# Designing an antibody against a plant SNARE

A lysine sits in the middle of a charged helical surface, with an antibody's aspartates reaching toward it. The surface belongs to our target, Novel plant SNARE 13 isoform X4 from Pentapetalae, possibly just one domain of it. Every structure and binding effect here is a model prediction and should not be taken as an experimental finding.

Target: MATSLQMSPQVEQILGEIRDNFRFLANGFQRLDKIKDSNRQSKQLEELKDKMVECKRLIKEFDREIKDEEGKNPPEVNKQLNDEKQSMIECAGSKARQGAAR

Starting antibody Fv: VH: EVQLEQSGAELMKPGASVKISCKATGYSLLNYDMEWIKQRPGHSLEWIGEIDLRLDYTYYNEKVKGKVTFTADASSNTAYMQLSSLTSEDSAVYYCARSDLPLDYWGQGTTLTVSS VL: DIELTQSPATLSVTPGDSVSLSCRASQSVRKRLHWYQQKSHESPRLLIKYASQLESGIPSRFSGSGSGTDFTLSINSVETEDFGVYFCQQRLGTPATFGGGTKLDIK

Computed backbone of the complex, before any changes:
Amino acid sequence: MATSLQMSPQVEQILGEIRDNFRFLANGFQRLDKIKDSNRQSKQLEELKDKMVECKRLIKEFDREIKDEEGKNPPEVNKQLNDEKQSMIECAGSKARQGAAR
Amino acid sequence: EVQLEQSGAELMKPGASVKISCKATGYSLLNYDMEWIKQRPGHSLEWIGEIDLRLDYTYYNEKVKGKVTFTADASSNTAYMQLSSLTSEDSAVYYCARSDLPLDYWGQGTTLTVSS
Amino acid sequence: DIELTQSPATLSVTPGDSVSLSCRASQSVRKRLHWYQQKSHESPRLLIKYASQLESGIPSRFSGSGSGTDFTLSINSVETEDFGVYFCQQRLGTPATFGGGTKLDIK
């Protein structure tokens, strides 16, 4: 039986915010390499660092919410949510390495 | 079998720094958060904060900000808590505990005594 | 910070008695409320998670109930190994906080 991923409104909201943060980071690092003014470059880097911290906080909140819901979901939904969590952790690590290289 | 083995008791002078270790066996620190708890005589348990090694994420209770630093070494499967600028208020038993959100395994505790 | 108030502070009983320990939160913590037992000179031990789920290896004479702000730990027919201090912990708010504890003493 094929089922689409069912998420509570809380989980959907957090996931959307995480995805928005990843998009901001990806775009921000691309633009960072093109900024010539050192004051503007430093300001942009600080914004990216702040977004990275916020992204990690949201991943922690995502984990807490999927754990609260674990008993209410079919096992396949829980596996999909945990796979999404691991994917986001790996992506956050990649973005952190991009920031540290600068 | 999951075990958390903490370093031994410490007798320290005010102003010094100390580093308490917590070695995990039976599981990987990459799979569960480590949390730290303080218990002073005559006081309840106080949550100090947490470290998530995989996410490289730490959170500190505001009450201990600037006093405490968490680190971990994945190769030795050991977590550390460093306390700086020690005062008598830091005299307590300190626990590490594995988090599956509830704290399901606790270390044996490390007694820190700070006296002049 | 979310405050947890435990009552009574001390409860003196004879083995075989049944008891209930109260934990009250200053605001709703949903079901993110956990109970720990600490015996003299020992580390705390997880008893009940998420208000009512018995941790593996904990005797069935322990049970938990409640949601929101009012929580109860019950021990049916207290045994001699049950004496010690019981703490509740909430994990909805940050920082996580513990109650002041209830000491279960032999009468």

HC and LC mark the antibody's heavy and light chains, each numbered sequentially. Residues without a chain label belong to the target.

That lysine is K60, and it starts out in salt bridges with HC D33 and HC D52. Nearby, CDR-H2 lies against K56, I59 and I89. CDR-H3 meets R64 and K67, while LC R30 and LC R32 pair with the acidic E65 and D68.

## HC L101->F

With HC L101->F, the design is predicted to bind more strongly than the starting antibody. In CDR-H3, leucine rests on R64 and K67. Phenylalanine keeps both and reaches D63, although HC L55 slips off K56. Arginine and lysine have long hydrocarbon stems, which a flat ring probably covers better. The mutation stays.

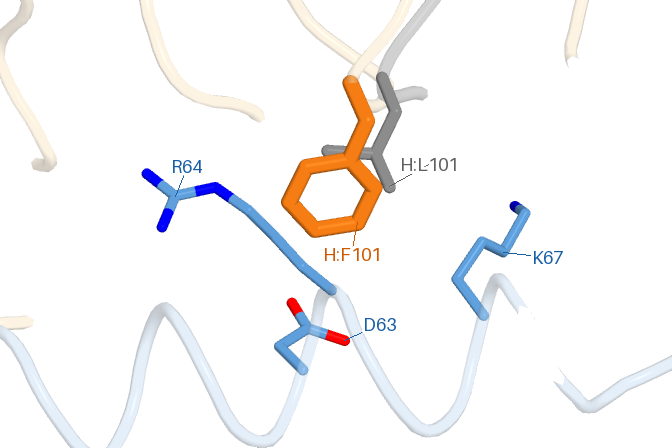
HC L101->F beside D63, R64 and K67, with the old side chain in gray, the new one in orange and target residues in blue. Dashes in these pictures mark polar contacts in a single prediction; the text counts only contacts that most of the models share.

## HC R54->K

All told, the HC R54->K variant binds about as well as the best design so far in the model. This CDR-H2 arginine hydrogen-bonds to Q86 and leans on I89. Lysine keeps only the I89 contact, suggesting that the hydrogen bond adds little. The mutation is set aside.

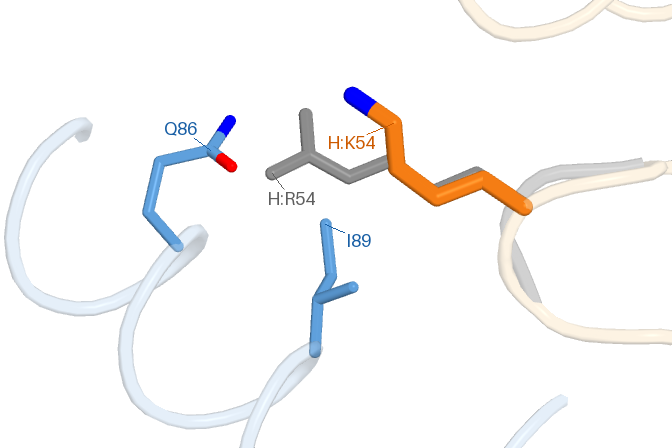
HC R54->K near Q86 and I89.

## HC E50->Y/R54->K

Once HC E50->Y/R54->K is in the sequence, predicted affinity is higher. HC E50, in CDR-H2, gives up a salt bridge with R64, and the tyrosine settles against K60. HC K54 again keeps I89 without Q86, and HC L55 regains K56.

Since the lysine alone changes little, the tyrosine is the likely source of the gain, perhaps by shielding the stem of K60. Both mutations carry forward.

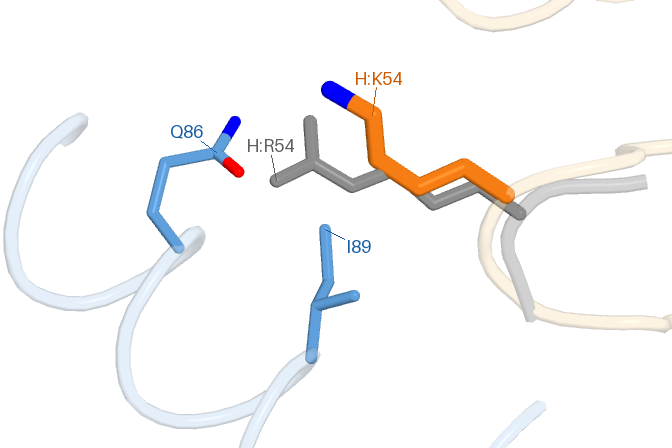
The HC R54->K half of the pair, with Q86 and I89.

## HC K54->M/Y57->Q

The HC K54->M/Y57->Q design is predicted to bind far more weakly than the best design so far. Before the change, HC K54 touches I89 and HC Y57 lies across K56, R57 and K60. Afterward, the model finds no reliable placement for the antibody. Glutamine lacks the ring's broad face, but these CDR-H2 mutations come together, so neither can take the blame alone.

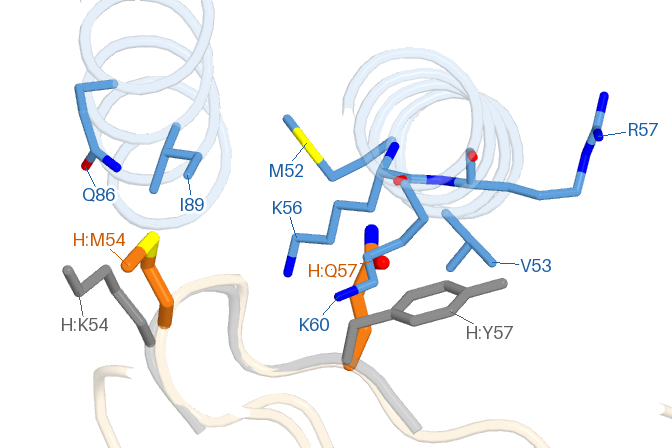
HC K54->M/Y57->Q laid onto the earlier pose, near K56, R57, K60 and I89.

## LC R30->Y/Y50->K

Overall, LC R30->Y/Y50->K gives much weaker predicted binding. LC R30 in CDR-L1 forms salt bridges with E65 and D68, while LC Y50 in CDR-L2 only grazes K67 and D68. The variant has no dependable bound structure. It removes a positive charge from an acidic patch and adds one near K67, and either could hurt.

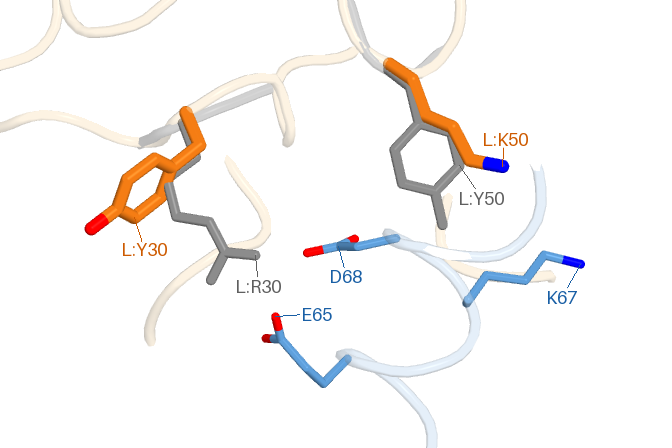
LC R30->Y/Y50->K laid onto the earlier pose, with E65, K67 and D68.

## HC D52->L

With HC D52->L in place, computed affinity drops sharply. The CDR-H2 aspartate sits against K60 and pairs with its charge, whereas the leucine version cannot be placed with confidence. Leucine is similarly branched but nonpolar, so it probably leaves the lysine's charged tip short of a partner.

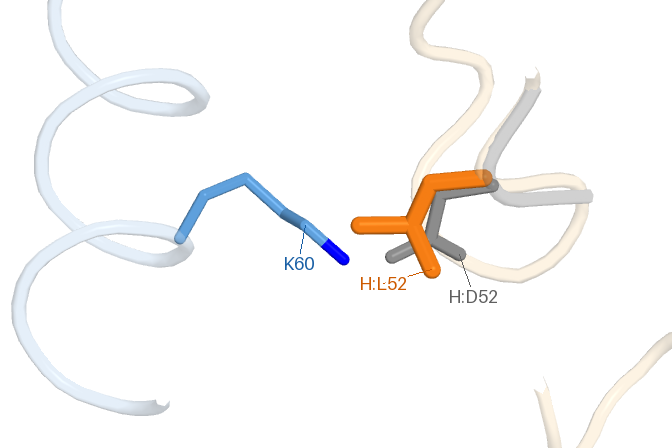
HC D52->L laid onto the earlier pose, beside K60.

## HC Y32->H/Y50->E

Testing HC Y32->H/Y50->E gives a binder predicted to be weaker than the best design so far. HC position 32, in CDR-H1, has no consistent target contact with either side chain. At HC position 50, the ring on K60 goes and the salt bridge with R64 returns. That fits the earlier preference for tyrosine, though the histidine may contribute indirectly.

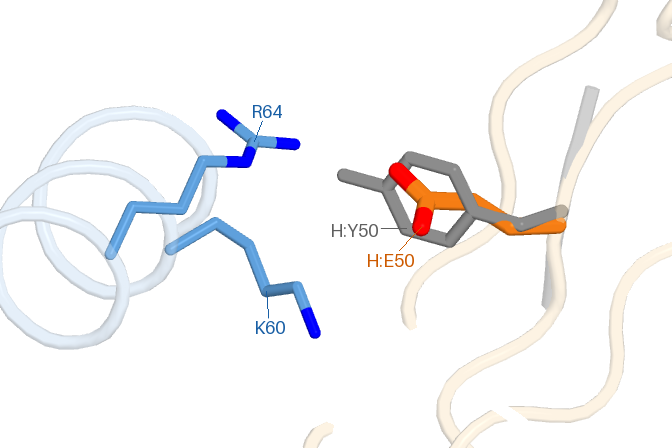
HC Y50->E with K60 and R64.

## HC D52->F

On balance, the HC D52->F variant binds far more weakly in the model. The salt bridge with K60 is no longer possible, and no trustworthy complex emerges. Aromatic rings can pair with lysine, yet phenylalanine fares as poorly as leucine. This spot appears to need a small, negative side chain.

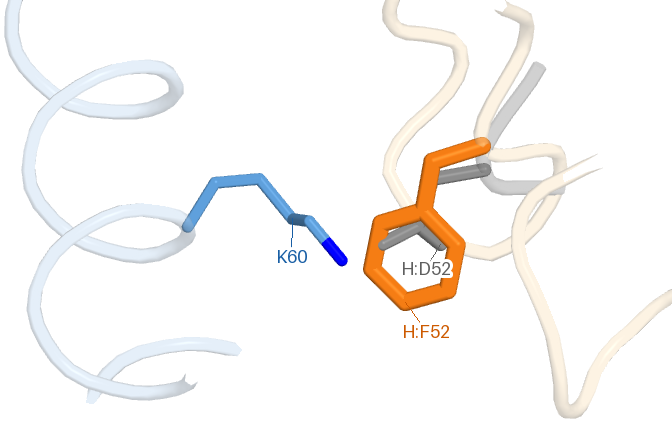
HC D52->F next to K60.

## LC Y50->W

Once LC Y50->W is introduced, predicted affinity is essentially unchanged. Tyrosine only brushes K67 and D68, while the larger tryptophan rests against both. Meanwhile, LC R30 ends up near the like-charged K72, which may offset the extra contact. The best design so far keeps its tyrosine.

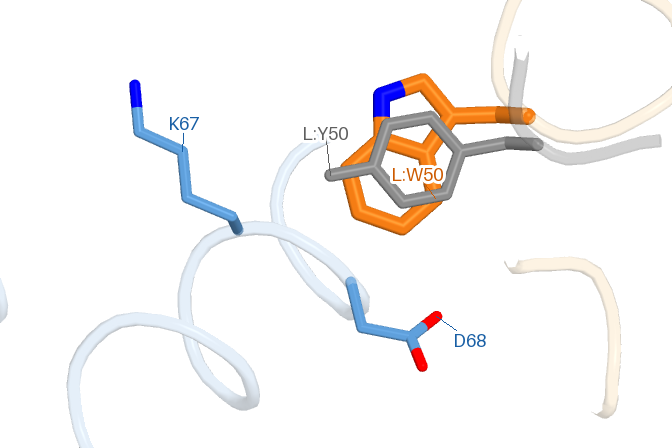
LC Y50->W alongside K67 and D68.

## HC D100->Y

The design with HC D100->Y is expected to bind much more weakly than the best design so far. This CDR-H3 aspartate forms a salt bridge with K67. Tyrosine still touches that lysine but cannot balance its charge. With HC F101 already covering K67, a charge partner is probably worth more than another ring.

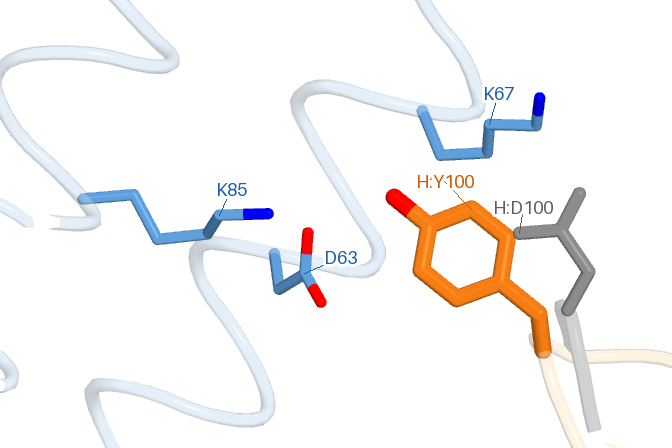
HC D100->Y among D63, K67 and K85.

## HC L103->F

All told, HC L103->F strengthens predicted binding. Neither side chain at this CDR-H3 position keeps steady contact with the target. Elsewhere, HC D100 now nestles against K67 as well as pairing with it, and LC R91 comes near R64, a potentially repulsive approach.

The contacts do not clearly explain the gain, though the ring may support the loop from behind. This becomes the best design so far.

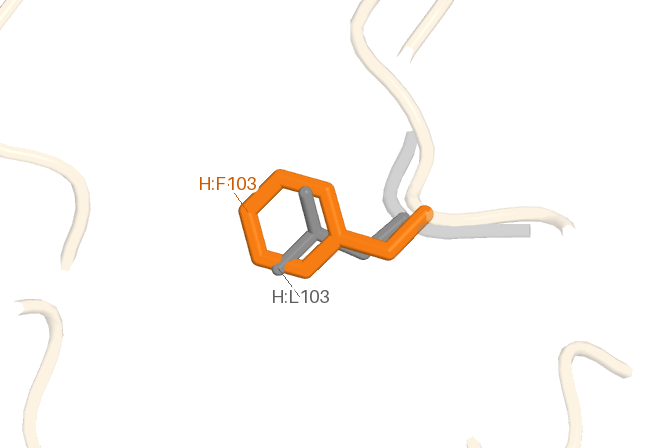
HC L103->F, with no target residue close enough to draw.

## HC Y57->W/F101->L

With HC Y57->W/F101->L in the sequence, predicted affinity is far lower. Tryptophan keeps K56 and K60 but trades R57 for I59. Leucine keeps R64 and loses D63 and K67.

The antibody also shifts. HC Y59 meets V53 and R57, and LC Y50 hydrogen-bonds to D68, but HC K54 leaves I89 and HC L55 loses its hold on K56, including a backbone hydrogen bond. Undoing the earlier phenylalanine gain plausibly contributes, so tryptophan's own effect is uncertain.

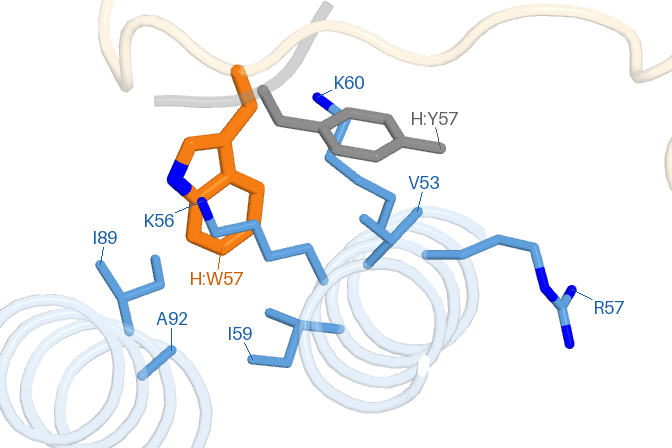
HC Y57->W near K56, R57, I59 and K60.

## HC Y57->D

Evaluated alone, HC Y57->D is predicted to bind more weakly than the best design so far. The ring spanning K56, R57 and K60 gives way to a salt bridge with K56, and the antibody binds in a different orientation. Even on this positive patch, broad coverage seems more useful than an added charge pair.

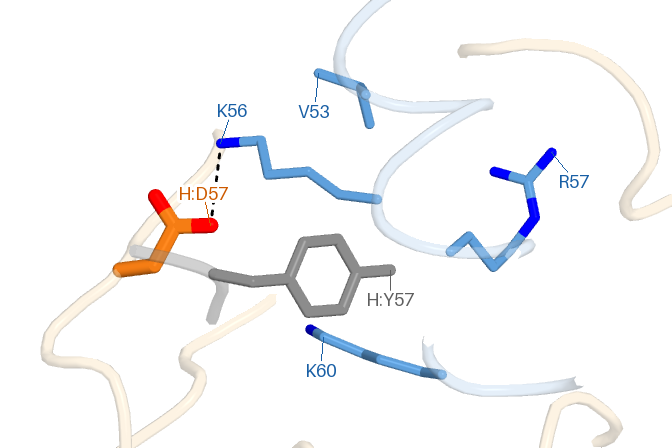
HC Y57->D with V53, K56, R57 and K60.

## HC D33->S

Overall, the HC D33->S variant shows a large loss in modelled binding. The CDR-H1 aspartate forms a salt bridge with K60, and without it the antibody's position becomes uncertain. Serine is small and polar, so the missing charge is a likelier cause than crowding. HC D52 apparently cannot compensate.

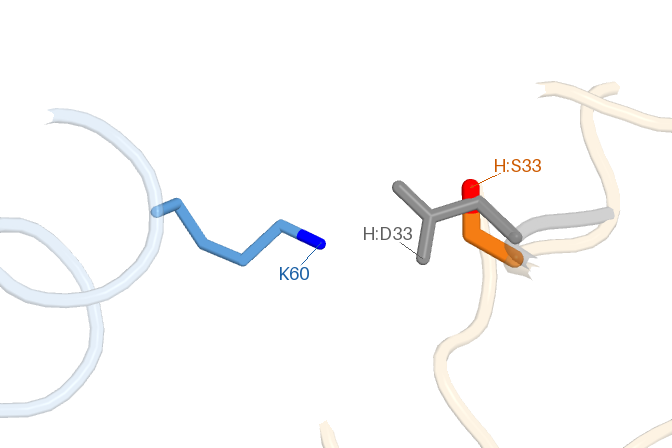
HC D33->S laid onto the earlier pose, beside K60.

## HC Y57->D/LC G93->E

Once HC Y57->D/LC G93->E is added, computed affinity falls steeply. The aspartate again swaps the ring's contacts for a salt bridge with K56, in an altered binding arrangement. LC G93, in CDR-L3, only skims R64, but its replacement lands against E54, acid against acid. The loss exceeds that of the aspartate alone, suggesting that the glutamate adds a penalty.

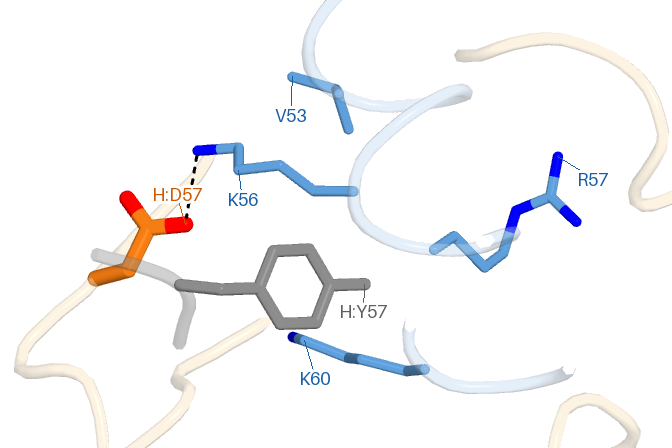
The HC Y57->D mutation of this pair, with V53, K56, R57 and K60.

## HC Y50->F/F101->L

This design, HC Y50->F/F101->L, is predicted to bind far more weakly than the best design so far. The antibody docks differently: HC position 50 moves from K60 to V53 and K56, while HC position 101 leaves D63, R64 and K67 for R57, K60 and E61. With a hydroxyl and a ring removed together, we cannot say how much each matters.

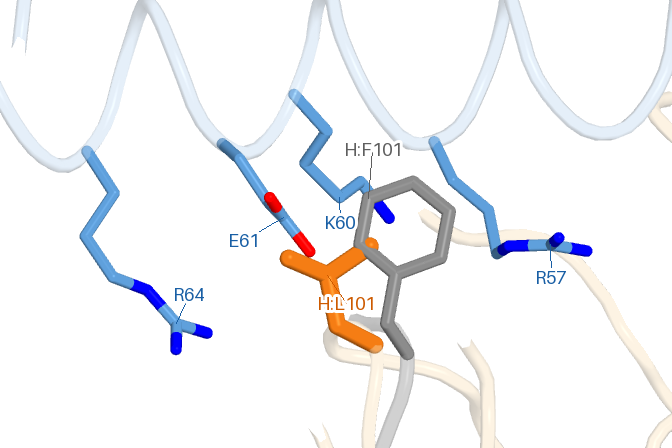
HC F101->L with the old binder laid onto the new pose, near R57, K60, E61 and R64.

## HC L55->V/LC L92->V

Taken together, HC L55->V/LC L92->V greatly weakens predicted binding. HC L55, in CDR-H2, fits against K56, I59, K60 and I89 and makes a backbone hydrogen bond with K56. LC L92, in CDR-L3, has only slight contact with R64. The variant yields no convincing complex. Shortening the well-embedded HC leucine is the more plausible cause, but neither mutation is tested alone.

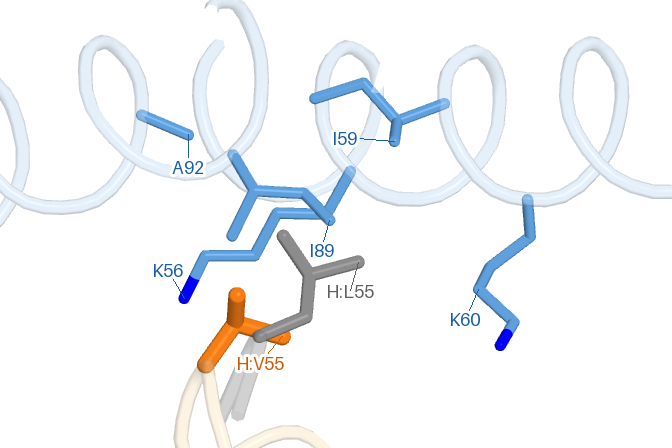
HC L55->V laid onto the earlier pose, among K56, I59, K60, I89 and A92.

## The overall best design

The best design carries HC E50->Y/R54->K/L101->F/L103->F and an unchanged LC. It is predicted to bind far more strongly than the starting antibody, with a confidently modelled interface.

Final sequence: VH: EVQLEQSGAELMKPGASVKISCKATGYSLLNYDMEWIKQRPGHSLEWIGYIDLKLDYTYYNEKVKGKVTFTADASSNTAYMQLSSLTSEDSAVYYCARSDFPFDYWGQGTTLTVSS VL: DIELTQSPATLSVTPGDSVSLSCRASQSVRKRLHWYQQKSHESPRLLIKYASQLESGIPSRFSGSGSGTDFTLSINSVETEDFGVYFCQQRLGTPATFGGGTKLDIK

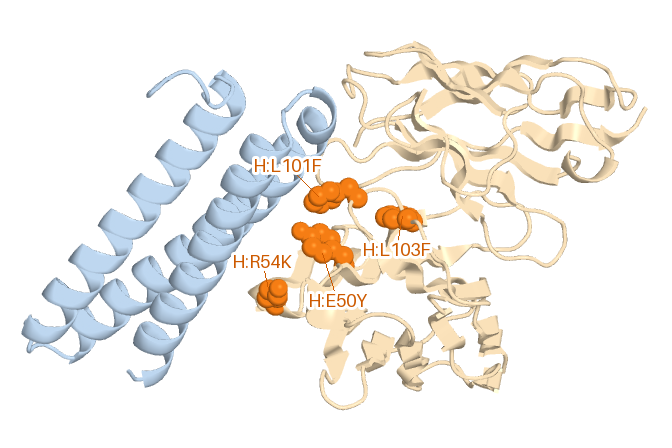
The final complex, with the target in pale blue, the antibody in pale orange and the mutated side chains as orange spheres.

## What this target wants

The predictions favor a binder that pairs the charged tips of the target's lysines and covers their stems. K60 wants aspartates at HC positions 33 and 52, with tyrosine alongside at HC position 50. K67 wants the aspartate at HC position 100.

Around these pairs, the model prefers rings: HC Y57 across K56, R57 and K60, and HC F101 across D63, R64 and K67. Phenylalanine also helps at HC position 103, apparently indirectly. HC L55 against I59 and I89 and the LC arginines facing E65 and D68 look worth keeping, though neither feature is tested in isolation. There is some freedom at HC position 54 (arginine or lysine) and LC position 50 (tyrosine or tryptophan).

The predictions argue against neutralizing the aspartates on K60 and K67, and against trading a well-placed ring for an acid just because the surface opposite is positive.